# Antibody Fv mutations against a Rhodococcus DUF3263 domain-containing protein

Target, the DUF3263 domain-containing protein from Rhodococcus: MPDIDHSMITFAKRWSPYGGGDEYILPEFGITPMLFYQRLHTTLERKFVEGLDLTTRLSLREFCARKLARNTVRVE

Starting Fv, numbered sequentially along each chain: VH: EVQLVESGGGLVQPGGSLRLSCAASGFTSSNPYTHWVRQAPGKGLEWVAYINPNAGTIYYADSVKGRFTISADTSKNTAYLQMNSLRAEDTAVYYCARKNPPLFDPAMAYWGQGTLVTVSS VL: DIQMTQSPSSLSASVGDRVTITCRASQSIDDELAWYQQKPGKAPKLLIYSTDSLDSGVPSRFSGSRSGTDFTLTISSLQPEDFATYYCQQYGTMPLTFGQGTKVEIK

Structure prediction before any mutation:
């Protein structure tokens, strides 16, 4: 079976330097950007991910947190 | 048909300012990822700046931080590079570039023709 | 910042030759390496992205490969229209960085 967590991490590594590839999340993963970042943040907090160094893990986790905080701040 | 057109280049004295424009056509507004890349005469390519206005993400090369400001007007499908405190070493052809919107890859697939900036006394 | 070191700086080859250009990254960049072709007075043209994926319309004689942080552009049979300067670029980490270029001259 495909490793969805690895696919999400690979996507996030590719796009996070660019502020994210949010328009591609729904076509690629079938979920909204908000749900994508919620799941990815949880994965990066709770799971060992083979081949993911600590610096990248923390950077991606911080990136997810920023994405989630932007949605919260934009609520009236 | 996808097209990028730079404008605003010219001759300016050291310490002066110029504003470059990158007008895009054939792109959707959902893909506003714009780079500026420059090439000094007879030299290689140097990345200058990037903007994703949807995410509010901006990066600059160290050589231009504090002097150049990248911005975008998504309603006009146009990006801008405001260049202040220009120096002789800023003399270059300035290109704008964007990714291919259908690809899930951020590589710079589309480039404008370039606009020449000459900084000279 | 990630330094991209290209070699050779220039080369001359005959039509039909196999040409290899090498680019080394100073740190891991995974597969996020592009190759561009630039002819005099023209903007760069993307040839290859993600190490080995050909951009649309690029002839199949162009290919890319990787061994660790060493990346290679190969032209399997050089054509007269391949006279140009070639740049590698990492695009996985800001700031984005280019190699210094390789000028390919046809004998």
């Amino acid at each position: 079976m495909p490793d969805i967590d690895h696919s999400m991490i690979t996507f996030a590594k590719r796009w996070s330097p660019y502020g994210g590839g949010d328009e591609y999340i729904l076509p690629e993963f079938g979920i909204t950007p908000m749900l994508f970042y919620q799941r990815l943040h949880t994965t990066l907090e709770r799971k060992f991910v083979e081949g993911l160094d600590l610096t990248t893990r923390l950077s991606l986790r911080e990136f997810c947190a920023r994405k989630l905080a932007r949605n919260t701040v934009r609520v009236e | 048909e996808v097209q990028l057109v730079e404008s605003g280049g010219g001759l300016v004295q050291p310490g002066g300012s110029l504003r470059l424009s990158c007008a895009a056509s054939g792109f959707t507004s959902s893909n506003p990822y714009t780079h500026w890349v420059r090439q000094a005469p007879g030299k290689g390519l140097e990345w200058v700046a990037y903007i994703n206005p949807n995410a509010g993400t901006i990066y600059y090369a160290d050589s231009v931080k504090g002097r150049f400001t990248i911005s975008a007007d998504t309603s006009k499908n146009t990006a801008y590079l405001q260049m202040n405190s220009l120096r002789a070493e800023d003399t270059a052809v300035y290109y704008c570039a964007r990714k291919n919107p259908p690809l899930f890859d951020p590589a710079m697939a589309y480039w404008g023709q370039g606009t020449l900036v000459t900084v000279s006394s | 910042d990630i330094q991209m070191t290209q070699s050779p700086s220039s080369l001359s080859a005959s039509v039909g030759d196999r040409v290899t250009i090498t680019c080394r990254a100073s740190q891991s960049i995974d597969d996020e390496l592009a190759w561009y072709q630039q002819k005099p007075g023209k903007a760069p043209k993307l040839l290859i992205y993600s190490t080995d994926s050909l951009d649309s319309g690029v002839p199949s004689r162009f290919s890319g490969s990787r061994s660790g942080t060493d990346f290679t552009l190969t032209i399997s049979s050089l054509q007269p229209e391949d006279f140009a300067t070639y740049y590698c670029q990492q695009y996985g980490t800001m700031p984005l960085t280019f190699g210094q270029g390789t000028k390919v001259e046809i004998k």

All structures and binding outcomes described here were computed, not measured.

## Heavy Y33N + T34S

Heavy Y33N + T34S improved the modelled interface. In CDR-H1, Y33 had packed on target W15 and E23 and hydrogen-bonded to E23 and the G20 backbone. N33 made no steady contact, nor did position 34 before or after, and heavy H35 left target Y18. These losses did not explain the gain, but both mutations were carried forward.

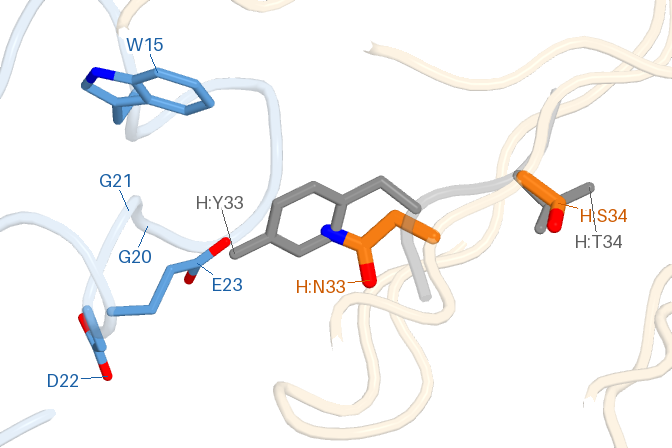
Heavy Y33N + T34S near target W15, G20 and E23, with old side chains gray, new ones orange and target residues blue. Here and below, any dashes link polar atoms that lie close in one sampled model; a bond that most other predictions lack is treated as absent in the text.

## Heavy P106V + light Y91L

Heavy P106V + light Y91L was predicted to bind far more weakly than the best design so far, and gave no reliable pose. P106 in CDR-H3 had rested against target R14, W15 and Y18, while the backbone of Y91 in CDR-L3 had hydrogen-bonded to Y18. Losing proline's rigid ring may have loosened that fit.

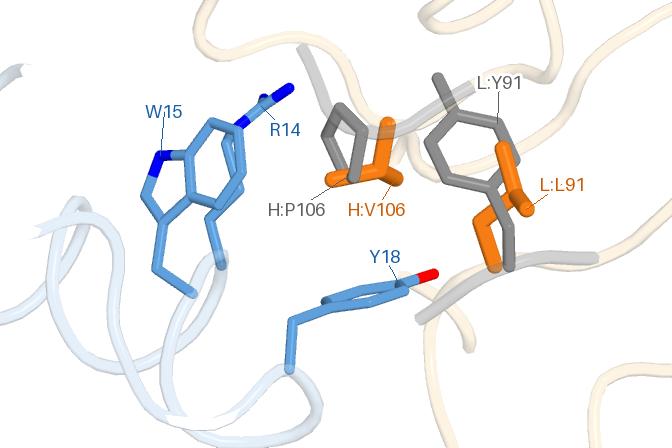
Heavy P106V + light Y91L laid onto the earlier pose, near target R14, W15 and Y18.

## Heavy N100S + L103S + light Y91F + L96M

With heavy N100S + L103S + light Y91F + L96M, the modelled interface deteriorated sharply, leaving no dependable pose. Heavy N100 and L103 had only grazed target Y24, and light L96 had grazed Y18. Since phenylalanine retains the backbone through which Y91 had bonded, the old contacts offered no clear cause.

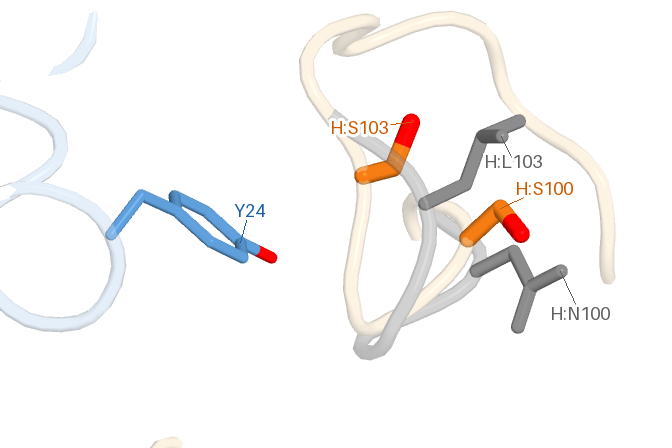
Heavy L103S + N100S laid onto the earlier pose, beside target Y24.

## Heavy N31A + P106Y

Heavy N31A + P106Y was expected to reduce affinity greatly, and the complex could not be modelled with confidence. Alanine could not supply N31's hydrogen bond to target E23, and tyrosine may have been too bulky for proline's place against target R14, W15 and Y18.

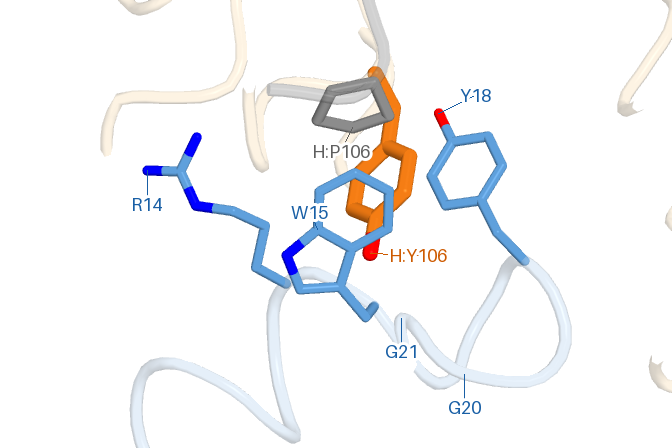
Heavy P106Y laid onto the earlier pose, near target R14, W15 and Y18.

## Heavy Y50S + light Y91Q

Predicted binding was much weaker for heavy Y50S + light Y91Q, with no credible pose. Both original residues had engaged target Y18. Y50 in CDR-H2 had packed on it and hydrogen-bonded to its backbone, a combination probably beyond serine's reach.

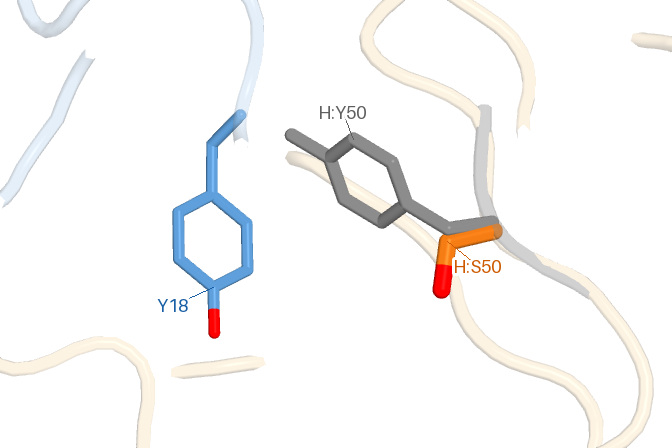
Heavy Y50S laid onto the earlier pose, beside target Y18.

## Heavy P101L + light L96P

The modelled interface deteriorated with heavy P101L + light L96P. The backbone hydrogen bond from heavy 101 to target Y24 faded to a glancing contact, while light 96 still only brushed Y18. Heavy H35, heavy N52 and light E32 gained contacts with target Y18, G20 and R14, respectively, but moving a proline between loops may have disturbed their shapes.

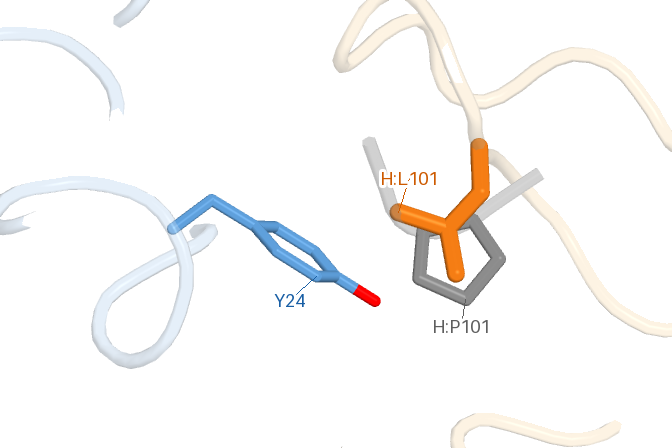
Heavy P101L beside target Y24, with the old binder laid onto the new pose.

## Heavy K99W + P106V + light D30Q + L96V

Heavy K99W + P106V + light D30Q + L96V was predicted to bind much more weakly and had no trustworthy pose. K99 had packed on target W15 and Y24 and hydrogen-bonded to Y24, where tryptophan might have been crowded. The variant also replaced P106 and removed the charge behind light D30's salt bridge to target K13.

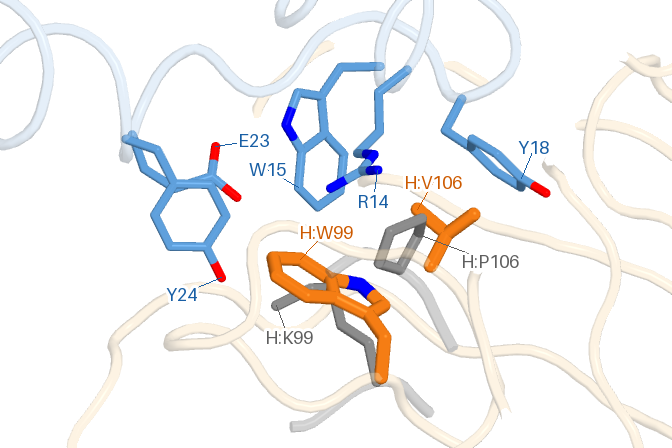
Heavy P106V + K99W near target R14, W15, Y18 and Y24.

## Heavy Y50M + A55Y + K99H + light L96T

Expected affinity fell with heavy Y50M + A55Y + K99H + light L96T. Y55 extended alanine's contact with target G19 to G20 and D22, hydrogen-bonding to E23 and the D22 backbone. H99 kept the bond to target Y24 but no longer packed on it. M50 packed on target Y18 without a hydrogen bond, light T96 drifted from Y18, and light Y91 lost its bond there. The weakened hold on Y18 may have outweighed the additions.

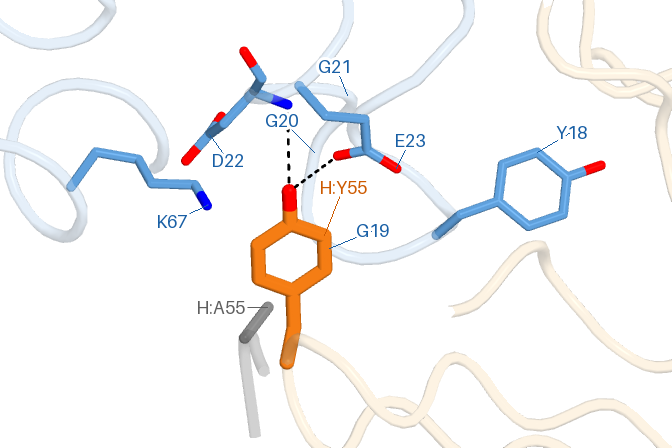
Heavy A55Y near target G19, G20, D22 and E23.

## Light I29T + G92M

Light I29T + G92M left the modelled interface essentially unchanged and was not kept. Position 29 stayed clear of the target, and methionine at 92 only skimmed target P17, as glycine had.

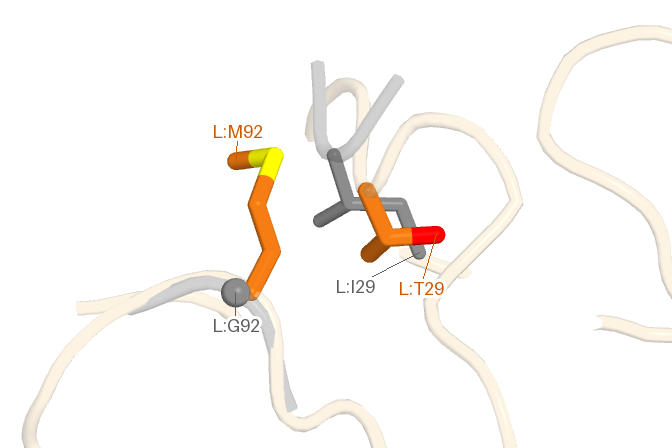
Light G92M + I29T, with no target residue close enough to draw.

## Heavy N54Q + light L96V

Heavy N54Q + light L96V was predicted to bind more weakly. Heavy 54 traded a faint contact with target R70 for one with E23, light 96 stayed marginal to Y18, and light E32 gained packing on R14. These small shifts did not account for the decline.

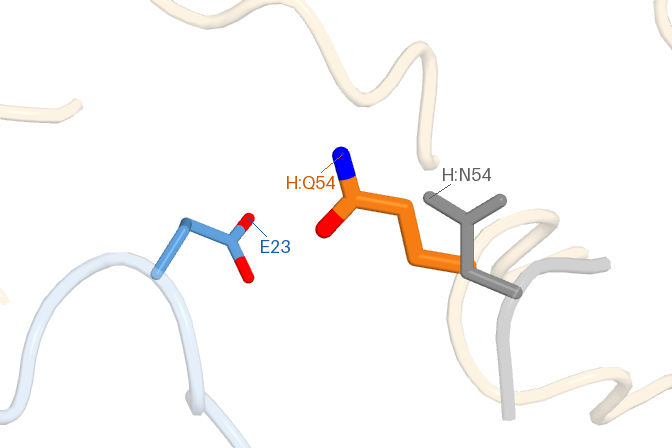
Heavy N54Q beside target E23.

## Heavy T57V + K99I + F104K + light Y91T

Heavy T57V + K99I + F104K + light Y91T was expected to enhance affinity. In CDR-H3, K104 exchanged phenylalanine's packing on target Y24 for packing and a salt bridge with E28. I99 lost lysine's hydrogen bond but still lay against target W15 and Y24, plausibly a good setting for a compact hydrophobic side chain. Heavy P101 switched from bonding to packing on Y24.

Heavy V57 stayed on target G19, light T91 kept the backbone bond to Y18, and light L96 now packed on Y18. No mutation could be credited alone, and all four joined the best design so far.

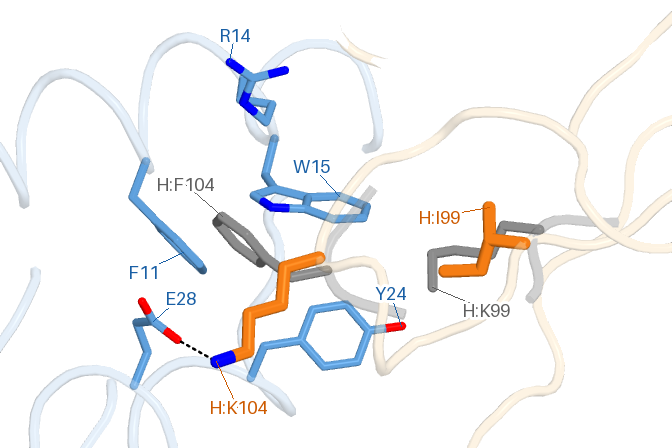
Heavy F104K + K99I near target W15, Y24 and E28.

## Heavy H35Q + Y50V

Under heavy H35Q + Y50V, the modelled interface deteriorated severely. Both original rings had packed on target Y18, and Y50 had bonded to its backbone. Their replacements scarcely reached it, suggesting that Y18 needed close enclosure.

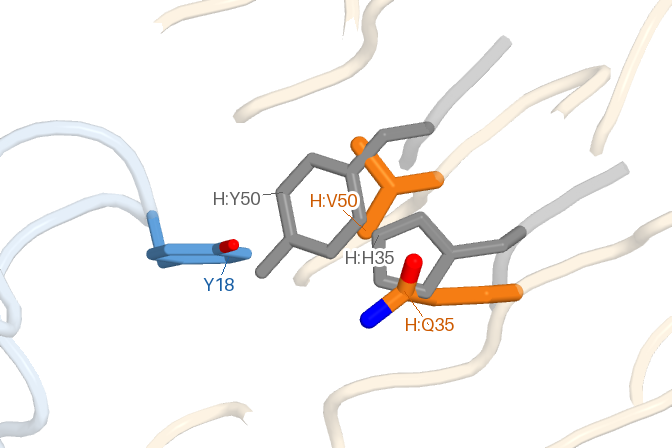
Heavy Y50V + H35Q beside target Y18.

## Heavy N31V + Y59V + P106W + light L96M

Far weaker binding was predicted for heavy N31V + Y59V + P106W + light L96M, which yielded no convincing pose. N31 and Y59 had been peripheral to target Y24 and P17, whereas heavy P106 and light L96 had both packed on Y18. Tryptophan may have overfilled proline's site.

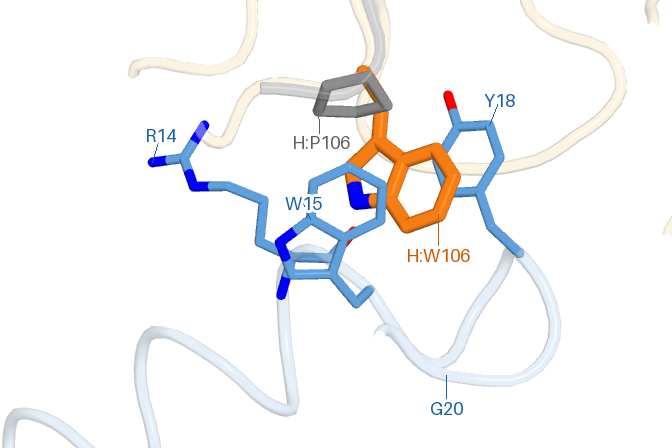
Heavy P106W laid onto the earlier pose, near target R14, W15 and Y18.

## Heavy K104Y + light E32W

Expected affinity held about level with heavy K104Y + light E32W, so neither mutation was kept. Y104 packed on target Y24 and E28 without a salt bridge. W32 packed on target K13 and R14, and light T91 bonded to R14, but light D30 and D31 lost their salt bridges to K13 and R14. The new contacts apparently offset the lost charge pairs.

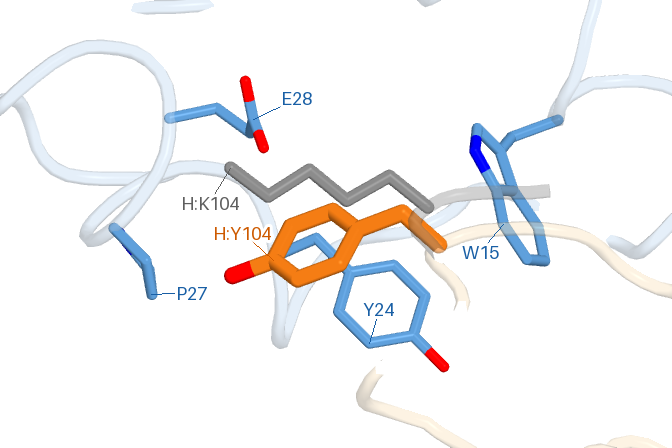
Heavy K104Y near target Y24 and E28.

## Heavy D105S + light T93A

Heavy D105S + light T93A was predicted to bind more tightly. S105 gave up aspartate's salt bridge to target R14 and only brushed R14 and W15, while light 93 remained out of contact. However, R14 gained a hydrogen bond from the heavy K104 backbone and packing from light E32, and the heavy N54 backbone bonded to target R70. The small, neutral serine may have let R14 settle among other partners. Both mutations were retained.

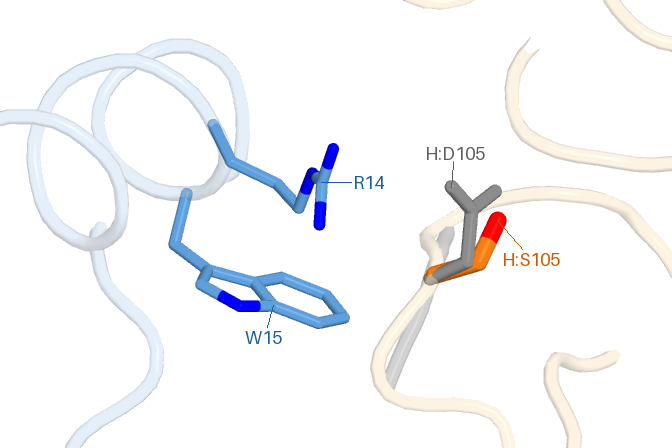
Heavy D105S beside target R14 and W15.

## Heavy P102K + L103N

The modelled interface was about the same with heavy P102K + L103N, which was not adopted. Neither CDR-H3 position held a steady contact before or after. Heavy N33 gained a bond to target E23, while heavy N54 lost its bond to R70 and light E32 its packing on R14.

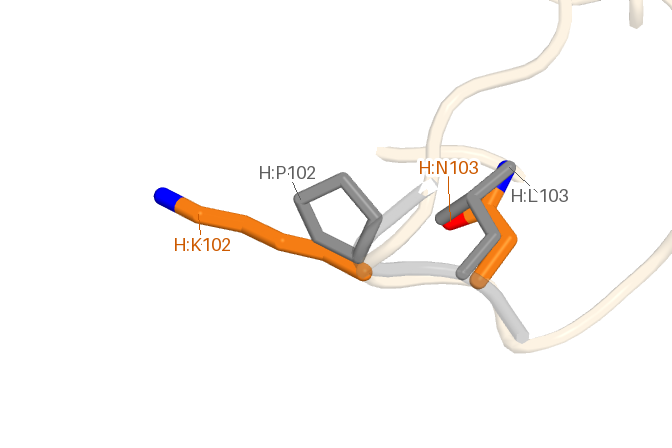
Heavy P102K + L103N, with no target residue close enough to draw.

## What the target wants from a binder

The best design carried heavy Y33N + T34S + T57V + K99I + F104K + D105S + light Y91T + T93A. It was predicted to bind far more tightly than the start, with moderate confidence in its interface.

Final Fv: VH: EVQLVESGGGLVQPGGSLRLSCAASGFTSSNPNSHWVRQAPGKGLEWVAYINPNAGVIYYADSVKGRFTISADTSKNTAYLQMNSLRAEDTAVYYCARINPPLKSPAMAYWGQGTLVTVSS VL: DIQMTQSPSSLSASVGDRVTITCRASQSIDDELAWYQQKPGKAPKLLIYSTDSLDSGVPSRFSGSRSGTDFTLTISSLQPEDFATYYCQQTGAMPLTFGQGTKVEIK

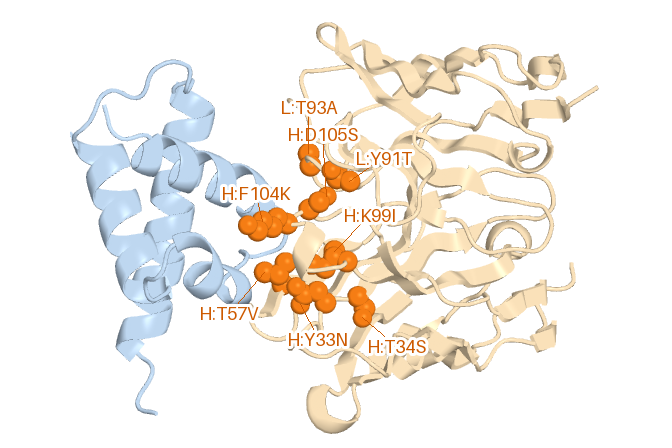
The final complex, with the target pale blue, the binder pale orange and mutated side chains as orange spheres.

The predictions favored enclosing the target's loop residue Y18. Heavy Y50 supplied a ring and a hydrogen bond, heavy P106 and light M94 and L96 supplied nonpolar packing, and heavy N52 and the light T91 backbone added hydrogen bonds. Small heavy A55 and V57 covered the neighbouring G19.

On the target's helices, the models favored compact hydrophobic residues against W15 and Y24, as with heavy I99 and P101. Acidic light D30, D31 and E32 suited target K13 and R14, and heavy K104 suited E28, although aromatics at light 32 and heavy 104 together did about as well. Neither a tyrosine at heavy 33 nor an acid at heavy 105 was required.

The predictions argued against replacing heavy Y50, heavy P106 or light L96. Every variant that did so fared worse, though each carried other mutations too.